Q: How does the starting nanobody sit on its target, an MSP domain-containing protein from Thermoprotei?

Target: MGVPEISIERTRSGIRITNRSRDRVRIISVSLSYRYTVASTSSRSDQPYASRIGSEKSSLMRDLDPGSSIDIDFDLPEMLVSAEVVVERGKERHVVSRSFV

Starting nanobody: EVQLVESGGGLVQPGGSLTLSCAASGFPFSRSFMAWYRQAPGKKRELVAYINSDGDTDYMDSVKGRFTISRDNAKNSVYLQMNSLRAEDTAVYYCAKVWLYLWPGGTSAATYWGQGTLVTVSS

Predicted structure:
């Protein structure tokens, strides 16, 4: 079986994951990558702030019927860069990713 | 420093009511997602009620219709109104700042926790 068709869209408070395949799947986990700003640790720079990439992962373990969606609210520091969703169909696991930048 | 301070716990008879409060400081409260959790002796901590920054709410099934979560962004506070209390509601109640919530059904992840306030429902 190929990778199940899963879409990942931005919402006001987070993301929406939609199962666009013909099969029921299980959403195992979500990993979010985001950009944030910290004060620079160097006094020799005219850049008092630095940009960093952070990531967070959460286990969801939620079944999702064909055509159905789930919403995930999340509060990340500044800018969501990408999302990576691990899905299971039958006995196989797949990774679906979306970049937002 | 993030602080979450719960208050309002106590002893109440079955069928009674109680209001819990949580005063928050050290983070941008109006943009935050907040929740109440509880932990009964010998049990795992469980989500009771959730409220996001837009004021949208969700509840565990056993408290729907009896408990109401609310927030007051001017006072940096979140509340839990508990009505029709039952013995099984006896627990330590924790205020929490949530960074992730899965709609519906209450899968969640919290960043910071308060110290808790004890609610005892007993005759």
């Amino acid at each position: 079986m190929g990778v199940p068709e899963i879409s990942i869209e931005r919402t006001r408070s987070g993301i929406r994951i939609t199962n666009r395949s013909r099969d029921r799947v299980r959403i195992i986990s979500v990993s979010l990558s985001y950009r944030y700003t910290v004060a620079s640790t160097s006094s020799r720079s005219d850049q008092p702030y630095a940009s960093r990439i952070g990531s967070e992962k959460s286990s969801l373990m939620r079944d999702l019927d064909p055509g159905s969606s789930i919403d995930i609210d999340f509060d990340l520091p500044e800018m969501l860069v990408s999302a990576e969703v691990v899905v299971e169909r039958g006995k196989e696991r797949h990774v679906v990713s979306r970049s937002f930048v | 420093e993030v602080q979450l301070v719960e208050s309002g716990g106590g002893l109440v008879q079955p069928g009674g009511s109680l209001t819990l409060s949580c005063a928050a400081s050290g983070f941008p409260f109006s943009r935050s997602f907040m929740a109440w959790y509880r932990q009964a002796p010998g049990k795992k901590r469980e989500l009771v009620a959730y409220i996001n920054s837009d004021g949208d709410t969700d509840y565990m099934d056993s408290v729907k219709g009896r408990f109401t979560i609310s927030r007051d962004n001017a006072k940096n506070s979140v509340y839990l109104q508990m009505n029709s209390l039952r013995a099984e509601d006896t627990a330590v109640y924790y205020c929490a700042k949530v960074w992730l919530y899965l709609w519906p059904g209450g899968t969640s992840a919290a960043t910071y926790w308060g110290q808790g306030t004890l609610v005892t429902v007993s005759s």

A: Its CDR3 loop runs along a target strand, with W99, Y101 and W103 making backbone hydrogen bonds to the target's D75, D73 and D71. Binder F33 lies against target residues 73 to 75, Y50 and N52 hydrogen-bond to target D73, and K97 forms a salt bridge with target D75. Numbering is sequential along each chain, not an antibody scheme. All structures and binding effects here are predictions, not experimental findings.

Q: What does the first trial, Y101N+P104S in the binder's CDR3, do?

A: Predicted binding is weaker. Y101 pairs with the backbone of target D73, and P104's backbone bonds to target R62. The variant cannot be placed reliably, and neither mutation can be blamed separately.

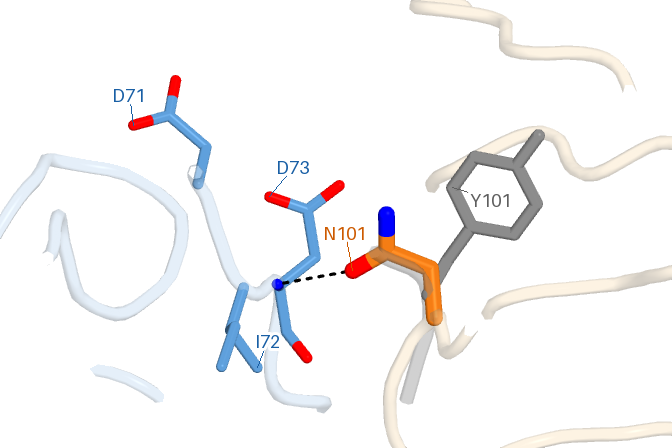
Y101N near target D71, I72 and D73, with the old side chain gray, the new one orange and target residues blue. Throughout, dashed lines are the polar contacts of just the one model drawn; only those that persist from model to model count as bonds in the text.

Q: And K97G, at the base of CDR3?

A: That is a predicted loss. Glycine cannot make lysine's salt bridge to target D75, which probably matters on so acidic a surface, although the variant's placement is uncertain.

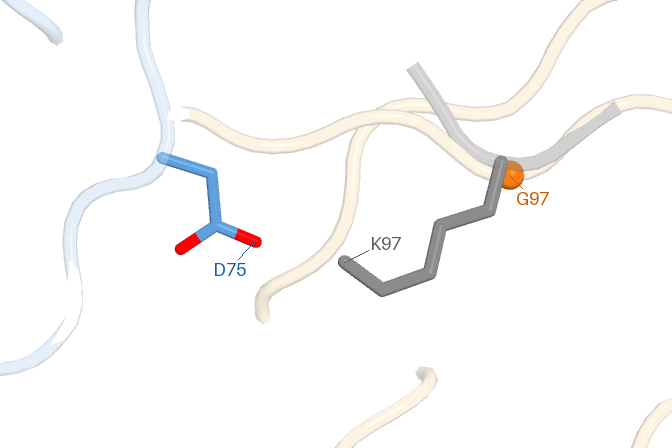
K97G laid onto the earlier pose, beside target D75.

Q: What about F33L in CDR1?

A: It is predicted to improve binding and becomes the best design so far. Leucine touches target D73, F74 and D75 just as phenylalanine does, so the contacts alone do not explain the gain.

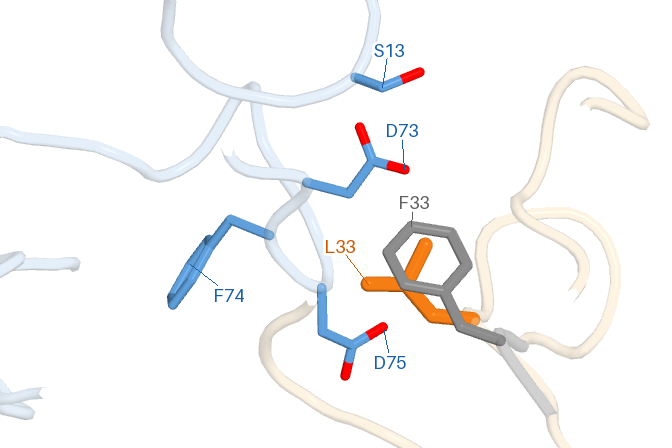
F33L with target S13, D73, F74 and D75.

Q: On that background, how does Y101W+P104I fare?

A: It brings a large predicted loss, with no dependable pose. The original bonds to target D73 and R62 use the binder's backbone, so bulkier side chains or the removal of proline's constraint may act by reshaping the loop.

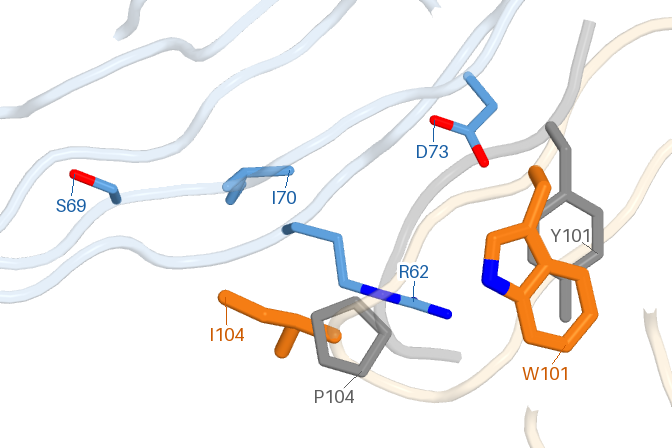
Y101W+P104I with target R62, S69, I70 and D73.

Q: What happens with L33F+W103D?

A: Predicted binding is far weaker. This undoes the leucine gain and removes a tryptophan that rests on target D71 and D73 and hydrogen-bonds to both. Either change could contribute, and the new arrangement is unclear.

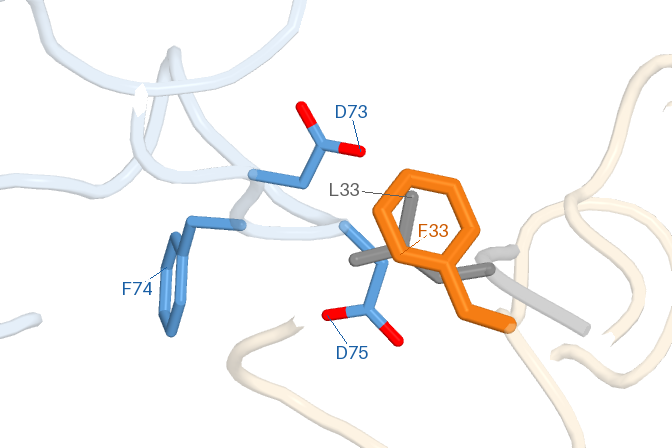
L33F beside target D73, F74 and D75.

Q: And W103D alone?

A: It is predicted to impair binding. No reliable pose emerges, but replacing a broad ring with a negative charge beside the target's D71 and D73 plausibly trades packing for repulsion.

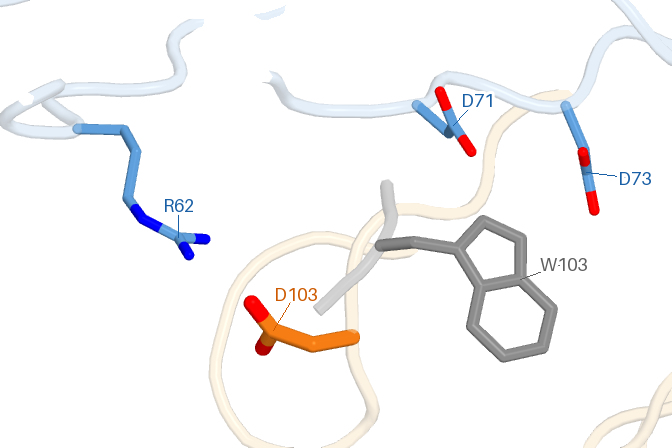
W103D laid onto the earlier pose, with target R62, D71 and D73.

Q: What does L102R+W103S do?

A: Predicted binding is about the same, so the pair is not kept. The nanobody shifts: L102 lies on target L60, I70 and I72, whereas R102 forms salt bridges with target D71 and D73 and takes over the backbone bond to D71. S103 touches target I70, and K97 gains a salt bridge to target E56. These gains may be offset as L33 leaves target D73 and F74 and Y50 loses its hydrogen bond.

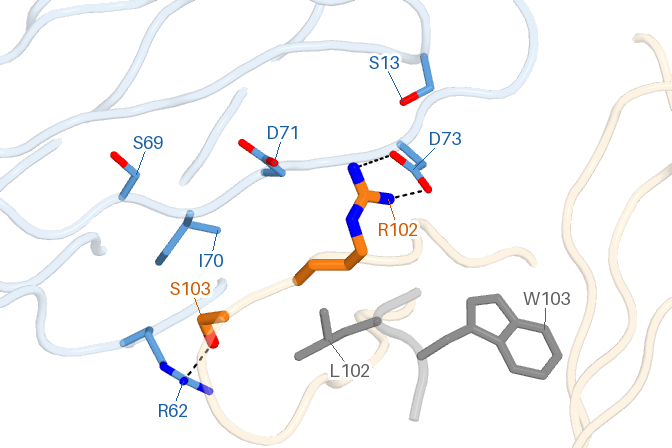
L102R+W103S with the old binder laid onto the new pose, near target R62, I70, D71 and D73.

Q: How about Y50Q in CDR2?

A: The predicted loss is large. Tyrosine hydrogen-bonds to target D73, and the shorter, more flexible glutamine may fail to hold a donor there. Where this variant sits is unresolved.

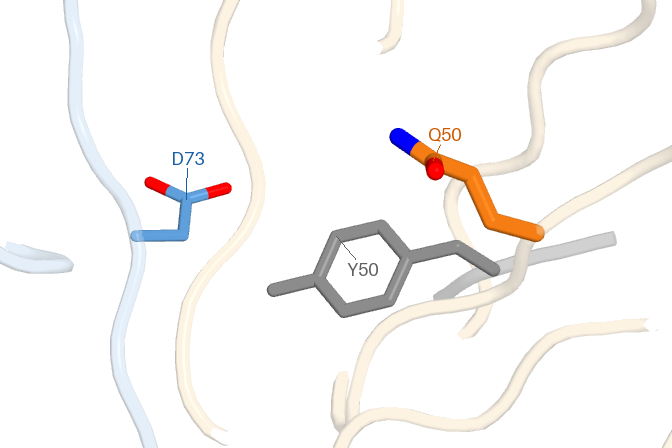
Y50Q beside target D73.

Q: And L102P+P104R?

A: It is predicted to impair binding severely, leaving no trustworthy pose. The pair removes leucine from the target's hydrophobic L60, I70 and I72 patch and replaces the proline next to target R62. A proline at 102 might also distort the neighbouring backbone pairing.

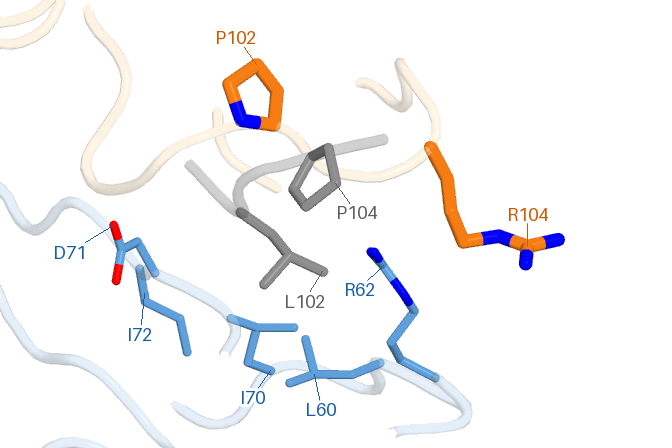
L102P+P104R laid onto the earlier pose, with target L60, R62, I70 and I72.

Q: What comes of W103Y?

A: Predicted binding is essentially unchanged, and tryptophan stays. Tyrosine reproduces the backbone bond to target D71, the hydrogen bond to D73 and the packing on both, suggesting that either polar aromatic serves.

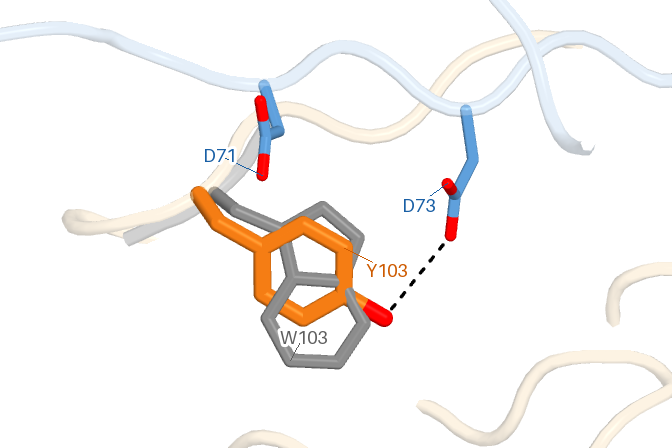
W103Y with target D71 and D73.

Q: What about L33F+P104G?

A: There is no clear predicted change, and neither is carried forward. F33 adds contact with target S13, while G104 gives up the bond to target R62. Binder R31 also loses a salt bridge to target E78, and L100 a contact with target S58. Since leucine alone beats phenylalanine at 33, glycine may be compensating.

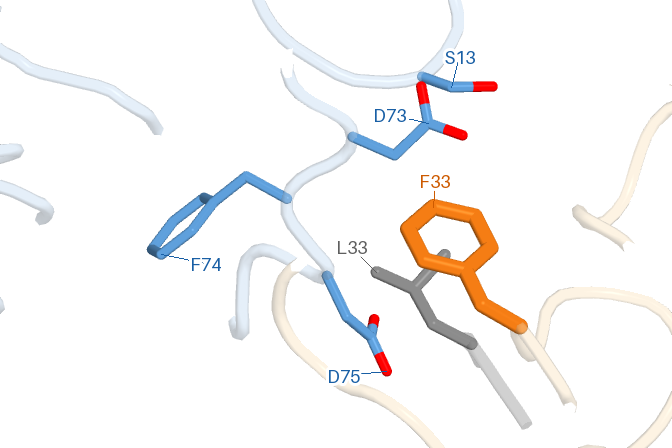
L33F with target S13, D73, F74 and D75.

Q: How does L102V fare?

A: Predicted binding is far stronger, making this the best design so far. Valine keeps target I70 and I72 but lets go of L60. Less contact does not explain a gain; perhaps valine's preference for extended backbones steadies the pairing with the target strand.

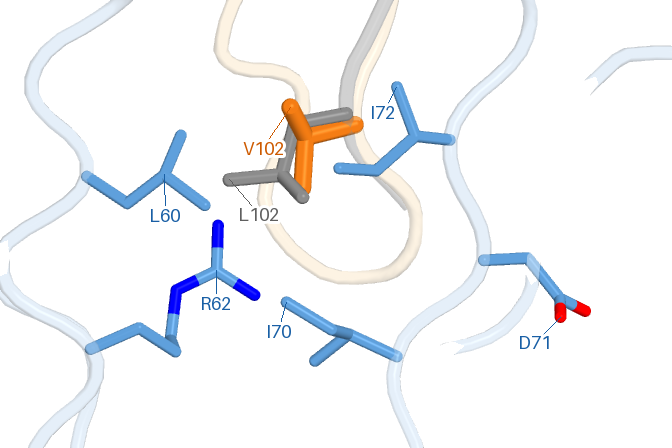
L102V among target L60, R62, I70, D71 and I72.

Q: And K97Y on top of that?

A: Predicted binding holds level, so lysine remains. Tyrosine replaces the salt bridge with a hydrogen bond and packing on target D75, while binder D54 loses a bond to target S13. Reaching D75 seems to matter more than carrying a charge.

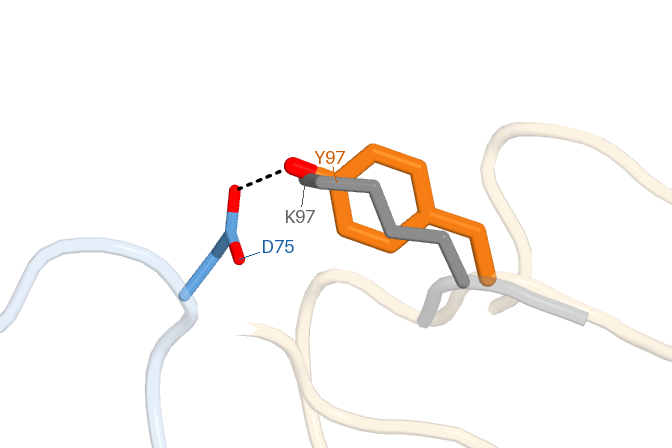
K97Y beside target D75.

Q: What does W99H+G105Q do?

A: It gives a predicted gain, and both are kept. W99 rests against target E56, S58 and F74. Histidine drops S58, retains the backbone pairing and adds hydrogen bonds to target E56 and D75, a plausible fit for this acidic spot. Q105 makes no lasting contact, though W103's backbone now bonds to target R62. The trial does not separate the two mutations.

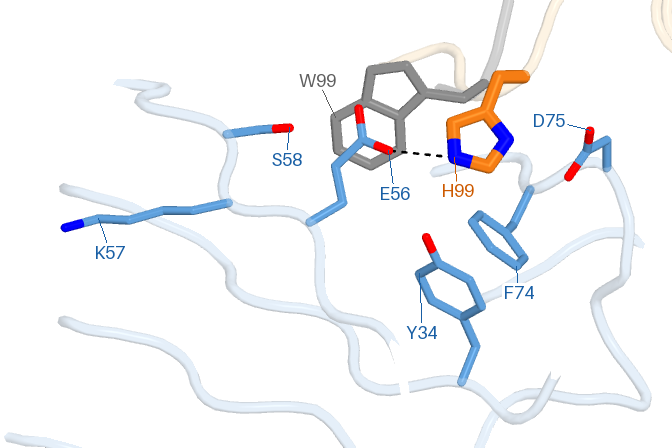
W99H with target Y34, E56, S58, F74 and D75.

Q: How about P104G+Q105G?

A: Predicted binding is stronger, and this becomes the best design so far. Both glycines only graze target R62; proline's backbone bond to it is gone, as is binder D54's bond to target S13. However, H99 now reaches target Y34, and L100 reaches target L32 and F74. A more flexible loop may let them settle in.

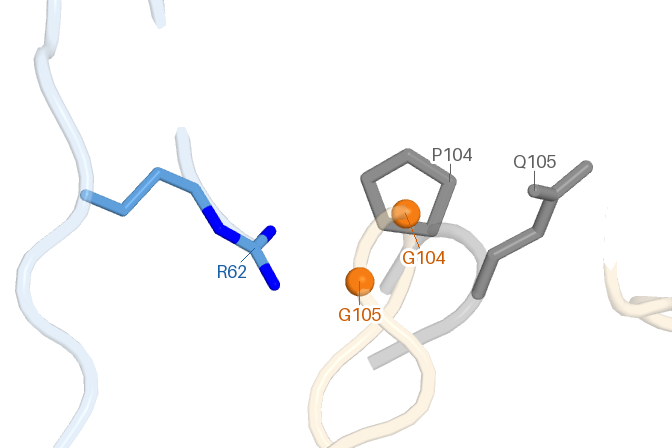
P104G+Q105G near target R62.

Q: What happens with R31E+L100V?

A: A large predicted loss follows, with no convincing placement. In CDR1, R31 forms a salt bridge with target E78, which glutamate would probably repel. L100 spans target L32, E56, I72 and F74, where valine may fall short. Their separate effects are unknown.

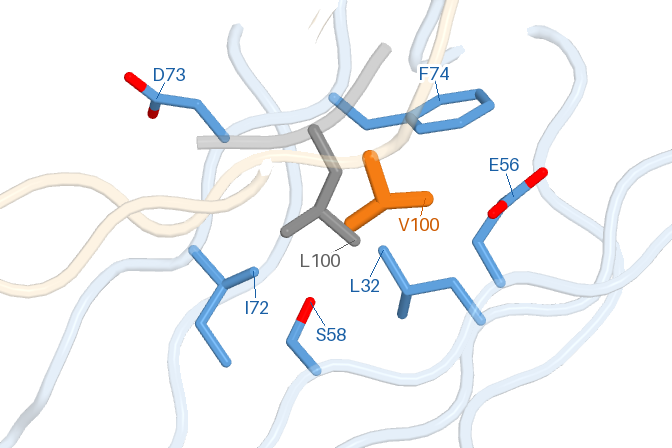
L100V with target L32, E56, I72 and F74.

Q: What does W103D do in the current loop?

A: Predicted binding is much weaker. Tryptophan here engages target R62 as well as D71 and D73. The variant's pose is uncertain, but lost packing and charge repulsion are again likely causes.

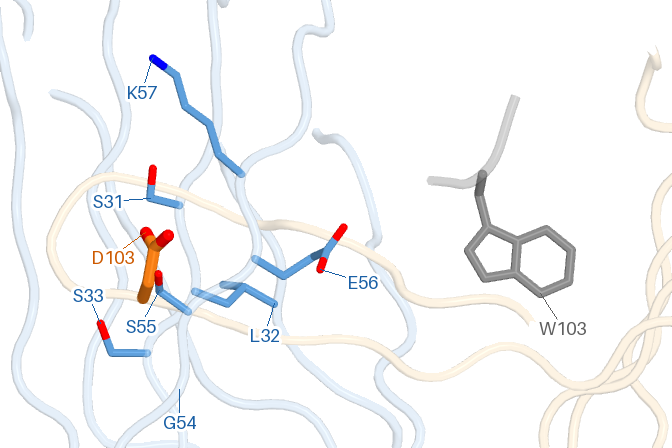
W103D laid onto the earlier pose, with target S31, L32, S33 and G54 through K57.

Q: And G104W?

A: It is predicted to impair binding, so glycine stays. Tryptophan restores a backbone bond to target R62, but Y50 no longer rests against target D73. That R62 bond seems a poor guide to what suits position 104.

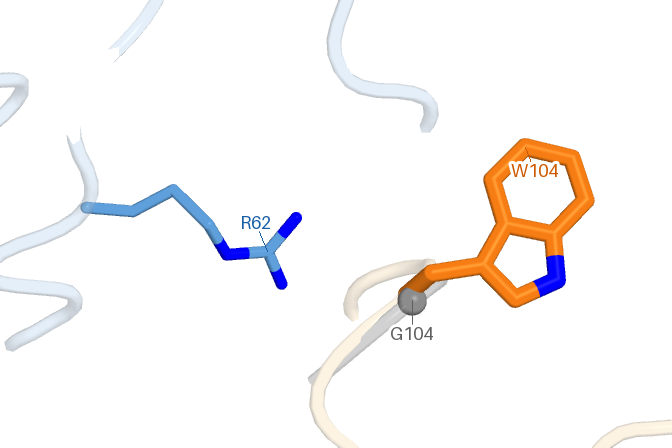
G104W beside target R62.

Q: What about G106N?

A: It makes no appreciable predicted difference and is not kept. Glycine only brushes target R62 and asparagine finds no steady partner, consistent with a position at the interface's margin.

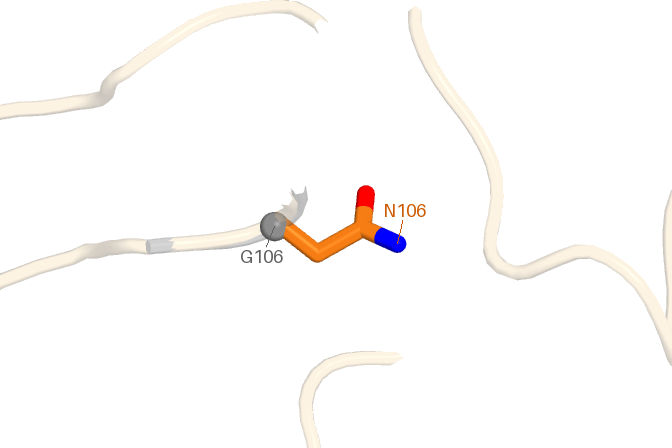
G106N, with no target residue close enough to be drawn.

Q: Which design is best overall?

A: The one carrying F33L+W99H+L102V+P104G, with a confidently modelled interface and far stronger predicted binding than the start.

Its sequence: EVQLVESGGGLVQPGGSLTLSCAASGFPFSRSLMAWYRQAPGKKRELVAYINSDGDTDYMDSVKGRFTISRDNAKNSVYLQMNSLRAEDTAVYYCAKVHLYVWGGGTSAATYWGQGTLVTVSS

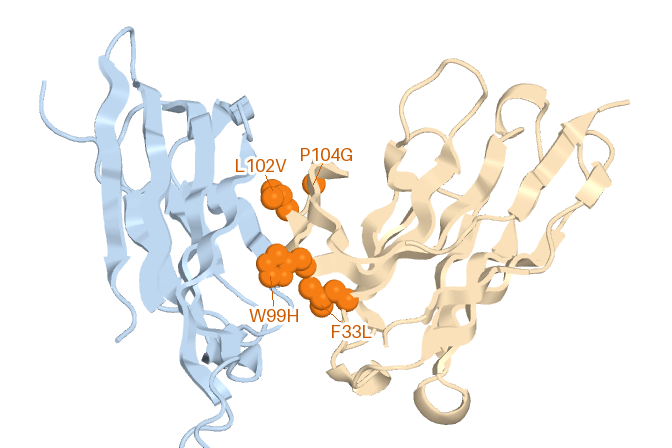
The final complex, with the target pale blue, the binder pale orange and side chains that differ from the start as orange spheres.

Q: What does this target want from a binder?

A: The predictions favor a CDR3 whose backbone at 99, 101 and 103 pairs with the target's acidic D71 to D75 strand. Around it they favor hydrogen-bond donors and positive charges: Y50 and N52 for target D73, lysine or tyrosine at 97 for target D75, histidine at 99 near target E56 and D75, tryptophan or tyrosine at 103, and R31 opposite target E78.

For packing, they favor leucine at 33, valine at 102 against target I72, and leucine at 100 across target L32, I72 and F74. Glycines suit 104 and 105, although the evidence for them, and for 31, 99 and 100, comes largely from paired mutations.

They disfavor aspartate at 103, glycine at 97, glutamine at 50 and tryptophan at 104. Less directly, they also argue against an acid at 31, proline at 102, and replacing Y101.